# Side-chain chemistry at a minibinder interface

An exposed strand edge lined with acidic residues, next to a patch of aromatic rings, poses a mixed chemical problem. A partner has to satisfy backbone hydrogen bonds and cover nonpolar surface without stranding charges away from water. Here that site belongs to a methylene-tetrahydrofolate reductase C-terminal domain-containing protein from a Chloroflexota bacterium, and the partner is a 93-residue minibinder.

Target sequence: MEQCAFPRCKNLSDYEYIGRDICEIHWGLLCEADSKTEKGLLKKIGLVRNSKGSVVPIKRKGDEKD

Starting binder: QVFRFKFNFSEENRRVFREPPPKVREFIRQILEQVAKGAKKIKIDTKNFSPAEERAVLMIAANAKRAGDPREALKLIKSPEFREELERFLREQ

Here is the predicted structure of the unmutated complex.
């Protein structure tokens, strides 16, 4: 089993979510997050909600932040 | 105890649990099958789901996996017809 993708997390993953390995603890945080907290969590693993509400990988074309 | 997450309940969230759309139903069956077969890591790919649909799928997966029992996640489903369908599906596993 792979390690959780969140920075500094050492737990083994329990879920694979849109290509990101996520442990049970961070999974629970995502499930309980309000929109602002969710945005921060998703960004930490390279994900973002698009204008349609779908979670997608953050674009790479010259993007360093956002 | 099978469902420990707290979050704001929107009308859209309640509707997904009461009347899950066909693609959500299919994904729920796939998740519960993975848990029933003892999968150690659950794969979730919700590319075409609304936020409420996705949240429902995440919660179903968490409840089933944490309990080690797919039947514990059925308590989240408020559609009697779909709940009976899932009970039959799990009985065949």
């Amino acid at each position: 089993m792979e390690q959780c993708a969140f920075p500094r997390c050492k737990n083994l993953s329990d879920y694979e979510y849109i290509g990101r390995d996520i442990c049970e603890i961070h999974w629970g945080l995502l499930c309980e997050a309000d929109s602002k907290t969710e945005k921060g969590l998703l960004k930490k693993i390279g994900l973002v909600r698009n204008s349609k509400g779908s979670v997608v990988p953050i674009k790479r074309k010259g993007d360093e932040k956002d | 105890q099978v469902f420990r997450f707290k979050f704001n309940f929107s009308e859209e969230n309640r509707r997904v649990f009461r009347e899950p759309p066909p693609k959500v139903r299919e994904f729920i069956r796939q998740i519960l099958e993975q848990v029933a077969k003892g999968a150690k890591k659950i794969k979730i790919d919700t590319k075409n789901f609304s936020p409420a649909e996705e949240r429902a799928v995440l919660m179903i997966a968490a409840n089933a996996k944490r309990a080690g029992d797919p039947r514990e996640a059925l308590k989240l489903i408020k559609s009697p017809e779909f709940r009976e369908e899932l009970e039959r599906f799990l009985r065949e596993q």

All structures and binding outcomes described here are computed predictions rather than measurements. In each round, a script applies one or more mutations to the working design, the best binder so far. Mutations always refer to the binder.

In the starting model, binder loop residues I42 and I44 pair through their backbones with the target's D14–I18 segment. The binder's third helix lies alongside, placing L58 against target Y17 and W27, with E54, R55 and K65 making polar contacts around it.

## The strand edge and the adjoining helix

Round 1 combines K40→L, K41→Y and E54→L, and the variant is predicted to bind more weakly than the starting design. Binder K40 only grazes the target, but K41 forms salt bridges with target E2 and D21, while binder E54 hydrogen-bonds to target Y17 and pairs with target R49. The replacements are all uncharged, and the variant cannot be placed reliably on the target. Lost polar pairing is a plausible cause, although no single mutation can be blamed.

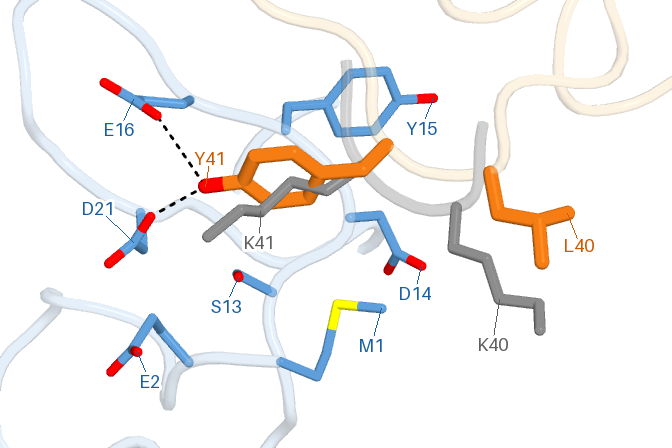
K41→Y and K40→L near target M1, E2, D14, E16 and D21, with old side chains in gray, new ones in orange and target residues in blue. In every panel, a dashed line is a polar contact in that particular model; some don't hold up in repeat predictions, and the text doesn't count them.

Round 2 introduces I42→N, F49→G and A62→G, which make a far poorer predicted binder than the working design. Beforehand, binder I42 shares backbone hydrogen bonds with target D14 and E16 and rests on Y15, whereas binder F49 and A62 make only glancing contact. No dependable pose emerges afterward. Asparagine is a poor cover for an aromatic ring, and glycines remove packing and loosen the backbone, so both interface and fold may suffer.

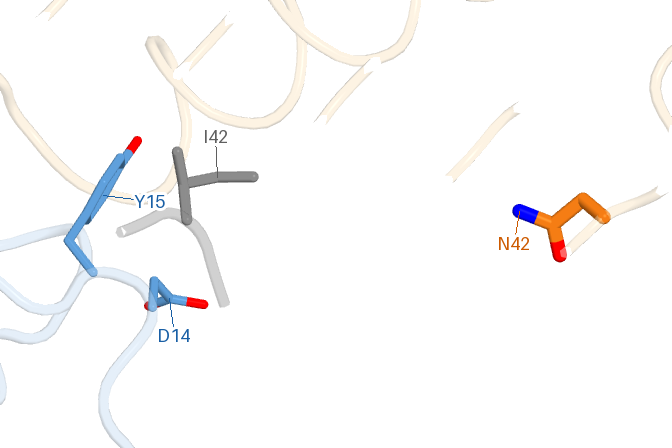
I42→N beside target D14 and Y15, with the variant laid onto the earlier design's pose.

Round 3 tests K47→R, and the modelled hold on the target is firmer than the working design's. The lysine has no persistent contact, whereas the arginine lies against target I18 and makes a backbone hydrogen bond with target S54. Elsewhere, binder K6 and R66 gain contacts with target E32 and E24, respectively. Arginine's broad, flat end may help seat this loop. R47 is carried forward.

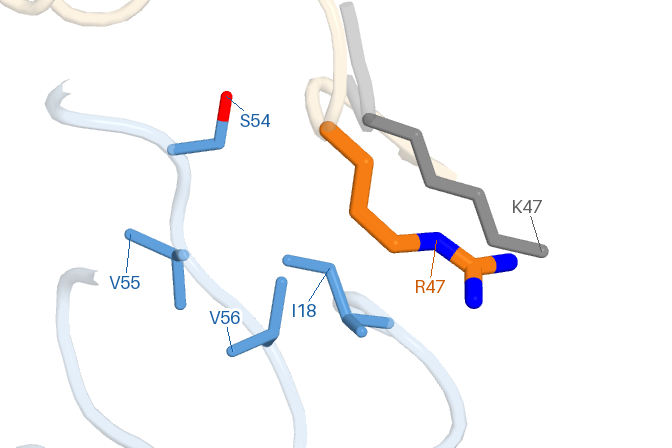
K47→R with target I18, S54, V55 and V56.

In round 4, the variant bearing I44→K, D45→F and A61→W behaves in the prediction as a severely compromised binder. Binder I44 normally pairs with the backbone of target E16 and I18 and packs against Y17 and W27, while binder D45 and A61 scarcely reach the target. The variant has no trustworthy pose. A charge in the aromatic patch or an oversized ring near target Y15 could be responsible, but these effects are not separated.

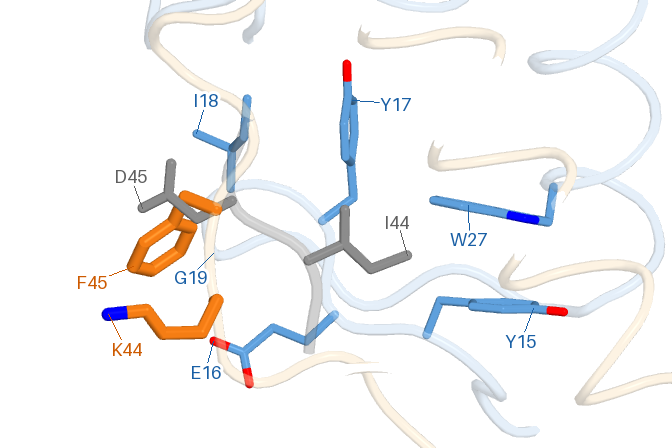
I44→K and D45→F near target Y17, I18 and W27, with the variant superposed on the earlier design's pose.

Round 5 makes E54→D in the third helix, and the variant is predicted to bind far more tightly than the working design. Aspartate keeps the hydrogen bond to target Y17 and the salt bridge to target R49, but avoids glutamate's close approach to target E38. Binder R55 now pairs with that E38 and reaches the backbone of target L30. Binder F49 gains a backbone hydrogen bond with target S54, although binder L58 loses contact with target C31. The shorter acid probably relieves repulsion while preserving the useful polar bonds. D54 is retained.

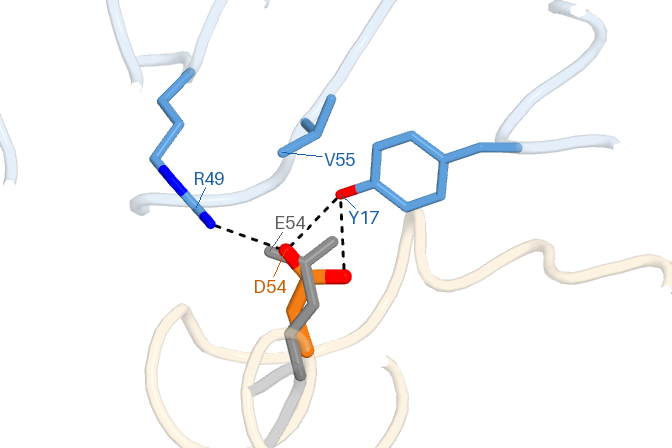
E54→D among target Y17, R49 and V55.

## The acidic rim and the pairing loop

Round 6 tries K40→R, which yields a predicted binder equivalent to the working design. Lysine brushes target S13 and D14, and arginine likewise only skims D14, while binder K6 loses its packing against target E32. Exchanging positive charges at such a loose contact appears to matter little, and K40 stays.

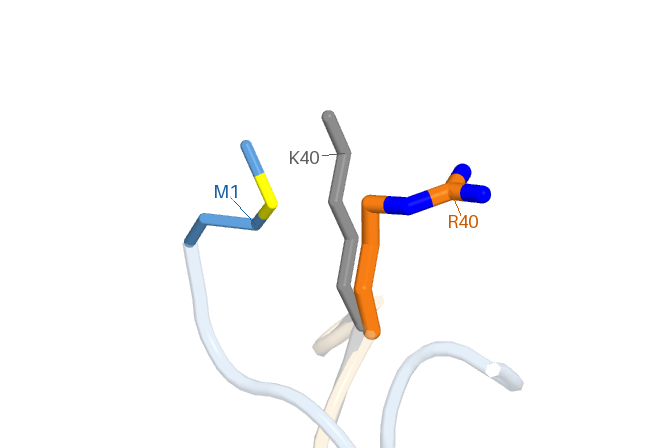
K40→R near target M1.

Round 7 introduces K41→P, and the computed hold is neither firmer nor looser than the working design's. Proline gives up the salt bridges to target E2 and D21 and the contact with D14, but still lies against Y15 and E16. Those bridges may contribute little net stability, or a stiffer loop may offset their loss. The mutation is not adopted in this round.

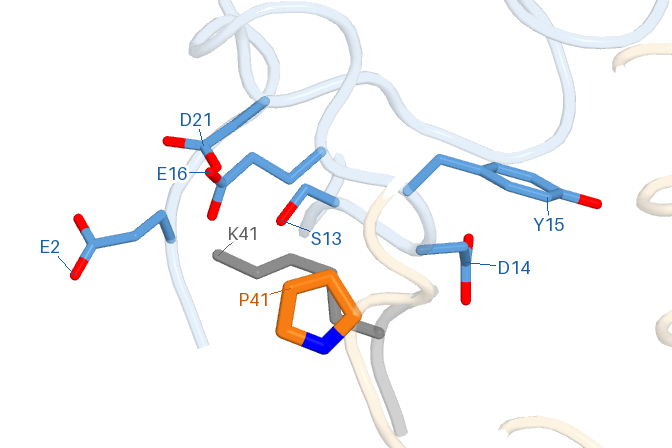
K41→P with target E2, D14, Y15, E16 and D21.

In round 8, the variant combining K41→P, I44→V and P51→A behaves as an improved binder in the model. Binder P41 again rests on target Y15 and E16. The smaller V44 preserves isoleucine's backbone pairing and its contacts with target Y17 and W27. Binder A51 stays against target R49 and G53 and adds a backbone hydrogen bond to G53, while binder F49 loses its bond to target S54.

Alanine has the amide hydrogen that proline lacks, which could explain the new bond. However, only K41→P has been tested alone, without benefit, so the gain belongs to the combination. All three mutations enter the working design.

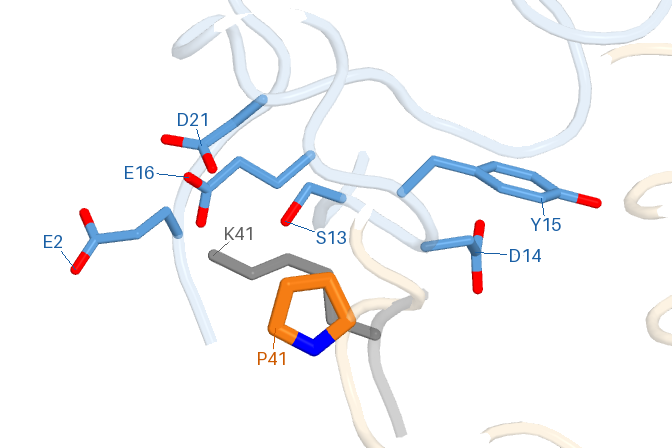
K41→P beside target S13 through E16, with E2 and D21 also drawn.

## Polar contacts around the aromatic patch

Round 9 tests K6→H, and the variant and working design are predicted to bind about equally. Either side chain makes only marginal contact with target E32. The backbone bond between binder A51 and target G53 disappears without evident cost, which cautions against treating it as essential. K6 remains.

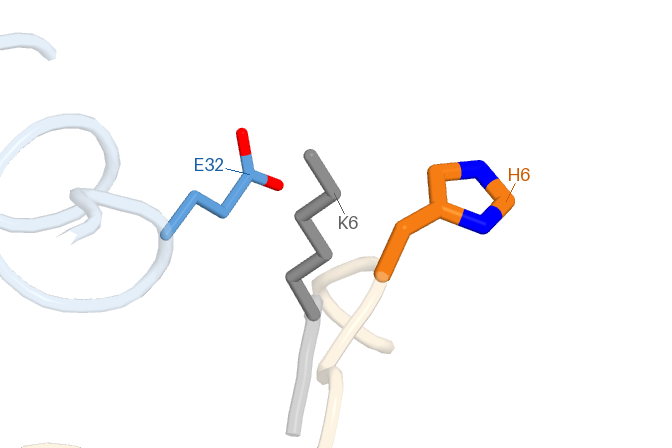
K6→H next to target E32.

Round 10 makes K43→R, leaving predicted binding level with the working design. Lysine's packing against target E16 gives way to an arginine salt bridge, and binder A51 again loses its bond to target G53. An ion pair at the surface competes with water and may yield little net benefit. The mutation is set aside.

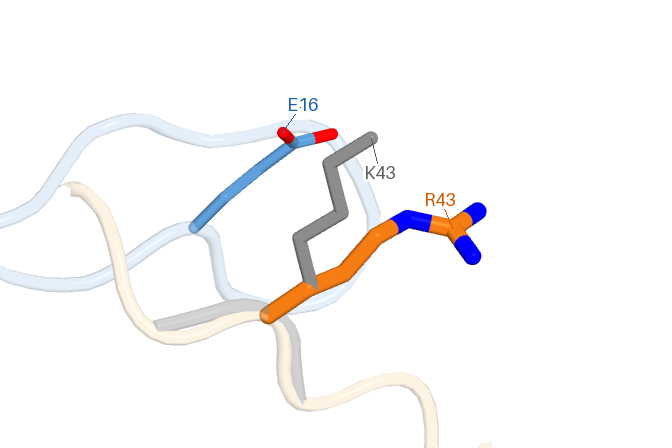
K43→R next to target E16.

Round 11 returns to K40→R, now beside binder P41, and the expected hold is no firmer or looser than the working design's. Lysine leans on target M1, whereas arginine hydrogen-bonds to the backbone of target S13 and forms a salt bridge with D14. These contacts suit the acidic rim chemically but bring no clear advantage, so the working design is unchanged.

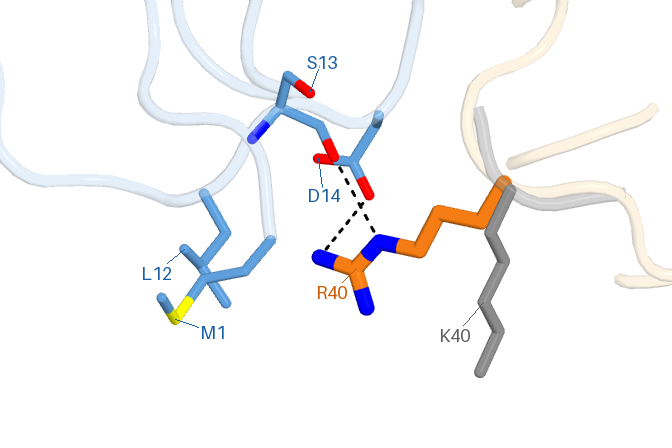
K40→R with target M1, L12, S13 and D14.

In round 12, the R55→Q variant behaves computationally as an equivalent of the working design. Arginine donates hydrogen bonds to the backbone of target L30, C31 and A33 and pairs with E38, but also sits near the positive target R49. Glutamine only grazes E38 and R49. Relief of repulsion may balance the lost bonds, though the contacts alone would suggest a penalty. R55 stays.

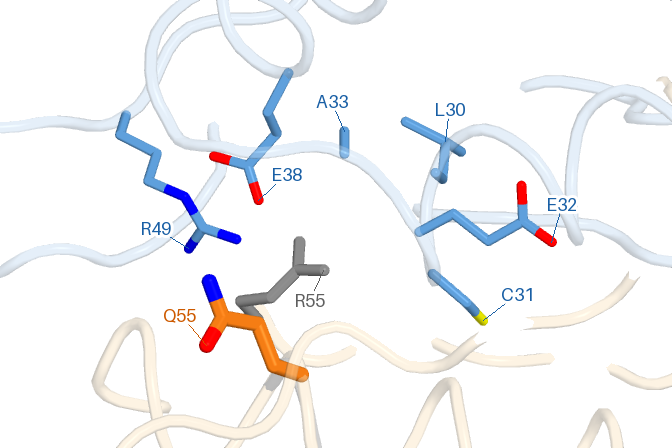
R55→Q near target L30, C31, A33, E38 and R49.

Round 13 combines F27→E, K40→R and N63→M, and the variant is predicted to bind more tightly than the working design. Binder positions 27 and 63, in the second and third helices, have no stable target contact before or after. Binder R40 keeps the contact with target M1 and adds a hydrogen bond to the S13 backbone and a salt bridge to D14. Binder A61 gains packing against target W27, while binder V44 loses its backbone bond to target I18.

Because K40→R alone is neutral in this background, the other mutations probably contribute indirectly, perhaps by adjusting how the helices sit. The contacts do not settle the mechanism. All three are carried forward.

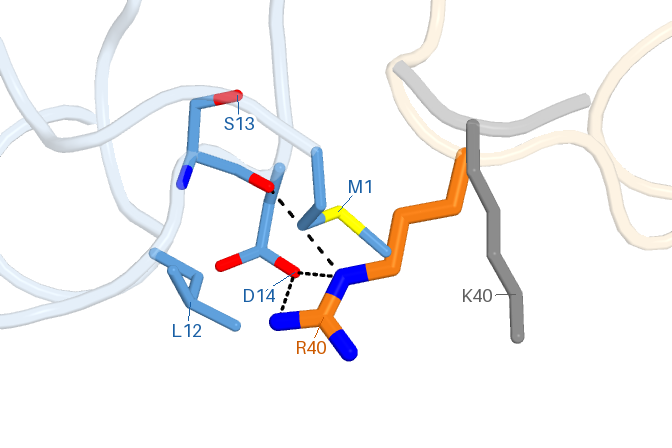
K40→R alongside target M1 and L12 through D14.

## The flanking loops and the target helix

Round 14 introduces N48→R, producing a predicted binder on a par with the working design. Binder N48 makes a backbone hydrogen bond with target S54, which the arginine hardly contacts. Neighboring binder F49 picks up a backbone bond to the same serine, suggesting that the loop can engage it in alternative ways. N48 is kept.

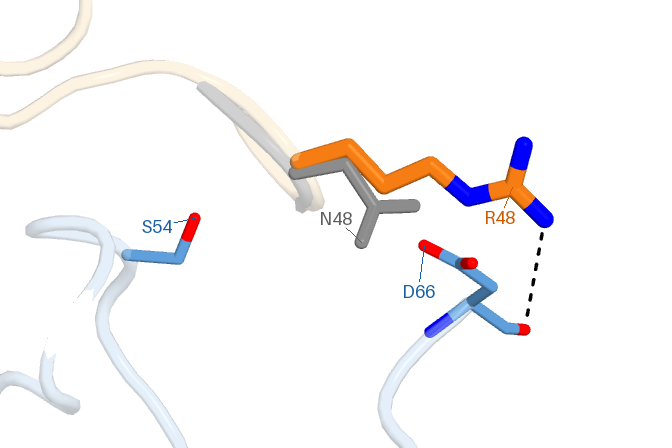
N48→R with target S54 and D66.

Round 15 applies K6→D, R40→I and P41→R, and the modelled hold matches the working design's. Binder D6 and I40 lose their predecessors' polar bonds to target E32, S13 and D14. Meanwhile, binder R41 forms salt bridges with target E16 and D21, and binder M59 meets target C31. The gains and losses may cancel, and none of the mutations is retained.

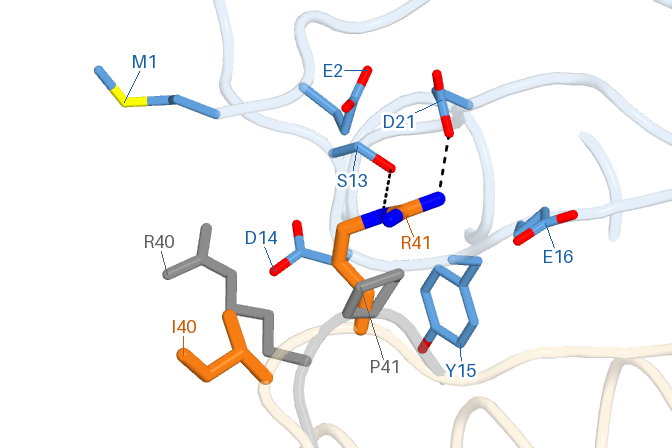
P41→R and R40→I near target M1, S13, D14, E16 and D21.

In round 16, the A62→V variant behaves as a compromised binder in the prediction. Alanine lightly touches target Y15, W27 and C31. Valine packs directly against W27 and C31, and binder N8 gains a hydrogen bond to the backbone of target A33, so lost contacts do not readily explain the result. The branched side chain may crowd the interface or suit the binder's helix less well. A62 stays.

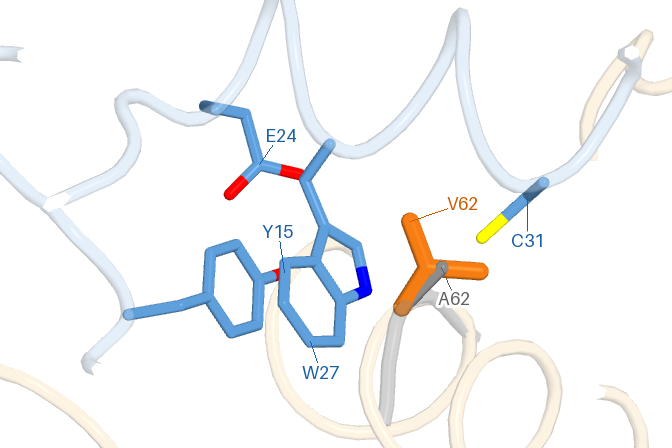
A62→V among target Y15, E24, W27 and C31.

Round 17 isolates K6→D, and the variant is expected to bind about as well as the working design. Aspartate still lies against target E32 but loses the backbone hydrogen bond, while binder R66 gains contact with target E24. Tolerance of a charge reversal suggests that charge at binder position 6 matters little. The mutation is not kept.

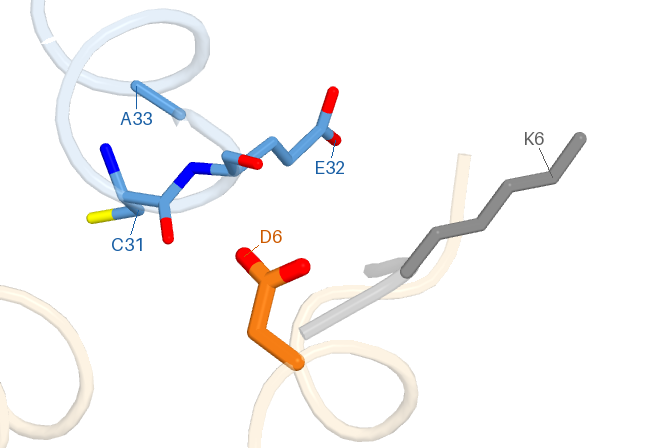
K6→D near target C31, E32 and A33, with the old binder laid onto the new pose.

## The assembled interface

The best design is the one from round 13, carrying F27→E, K40→R, K41→P, I44→V, K47→R, P51→A, E54→D and N63→M. It is predicted to bind far better than the starting design, and its interface is modelled with confidence.

Final binder: QVFRFKFNFSEENRRVFREPPPKVREEIRQILEQVAKGARPIKVDTRNFSAAEDRAVLMIAAMAKRAGDPREALKLIKSPEFREELERFLREQ

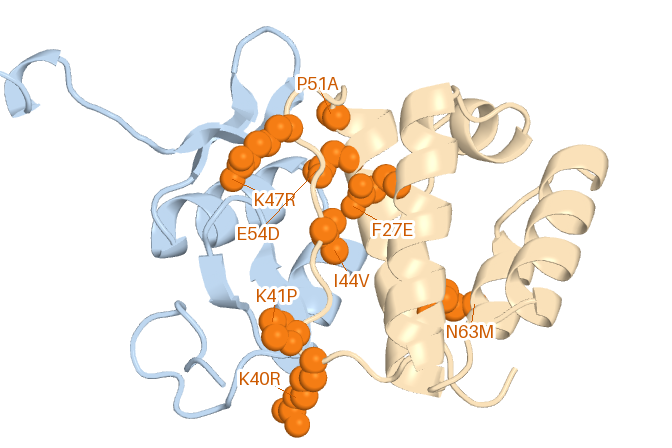
The whole final complex, with the target in pale blue, the binder in pale orange and side chains that differ from the start as orange spheres.

The predictions favor a binder that pairs with the target's strand edge and covers its aromatic patch. In the favored models, branched nonpolar residues at binder positions 42 and 44, together with L58 and a small A61, cover target Y15, Y17 and W27, while binder K65 pairs with target D14. The clearest individual preferences are arginine at binder position 47, against target I18, and aspartate at 54, which reaches target Y17 and R49 while staying clear of E38.

Binder positions 6, 40, 41, 43, 48 and 55 tolerate the single substitutions tried, and extra salt bridges at the rim bring no predicted gain by themselves. Alanine is preferred over valine at binder position 62. On the less direct evidence of combined mutations, the predictions also argue against polar or charged side chains at 42 and 44, a bulky ring at 61, glycines at 49 and 62, and removal of the acid at 54.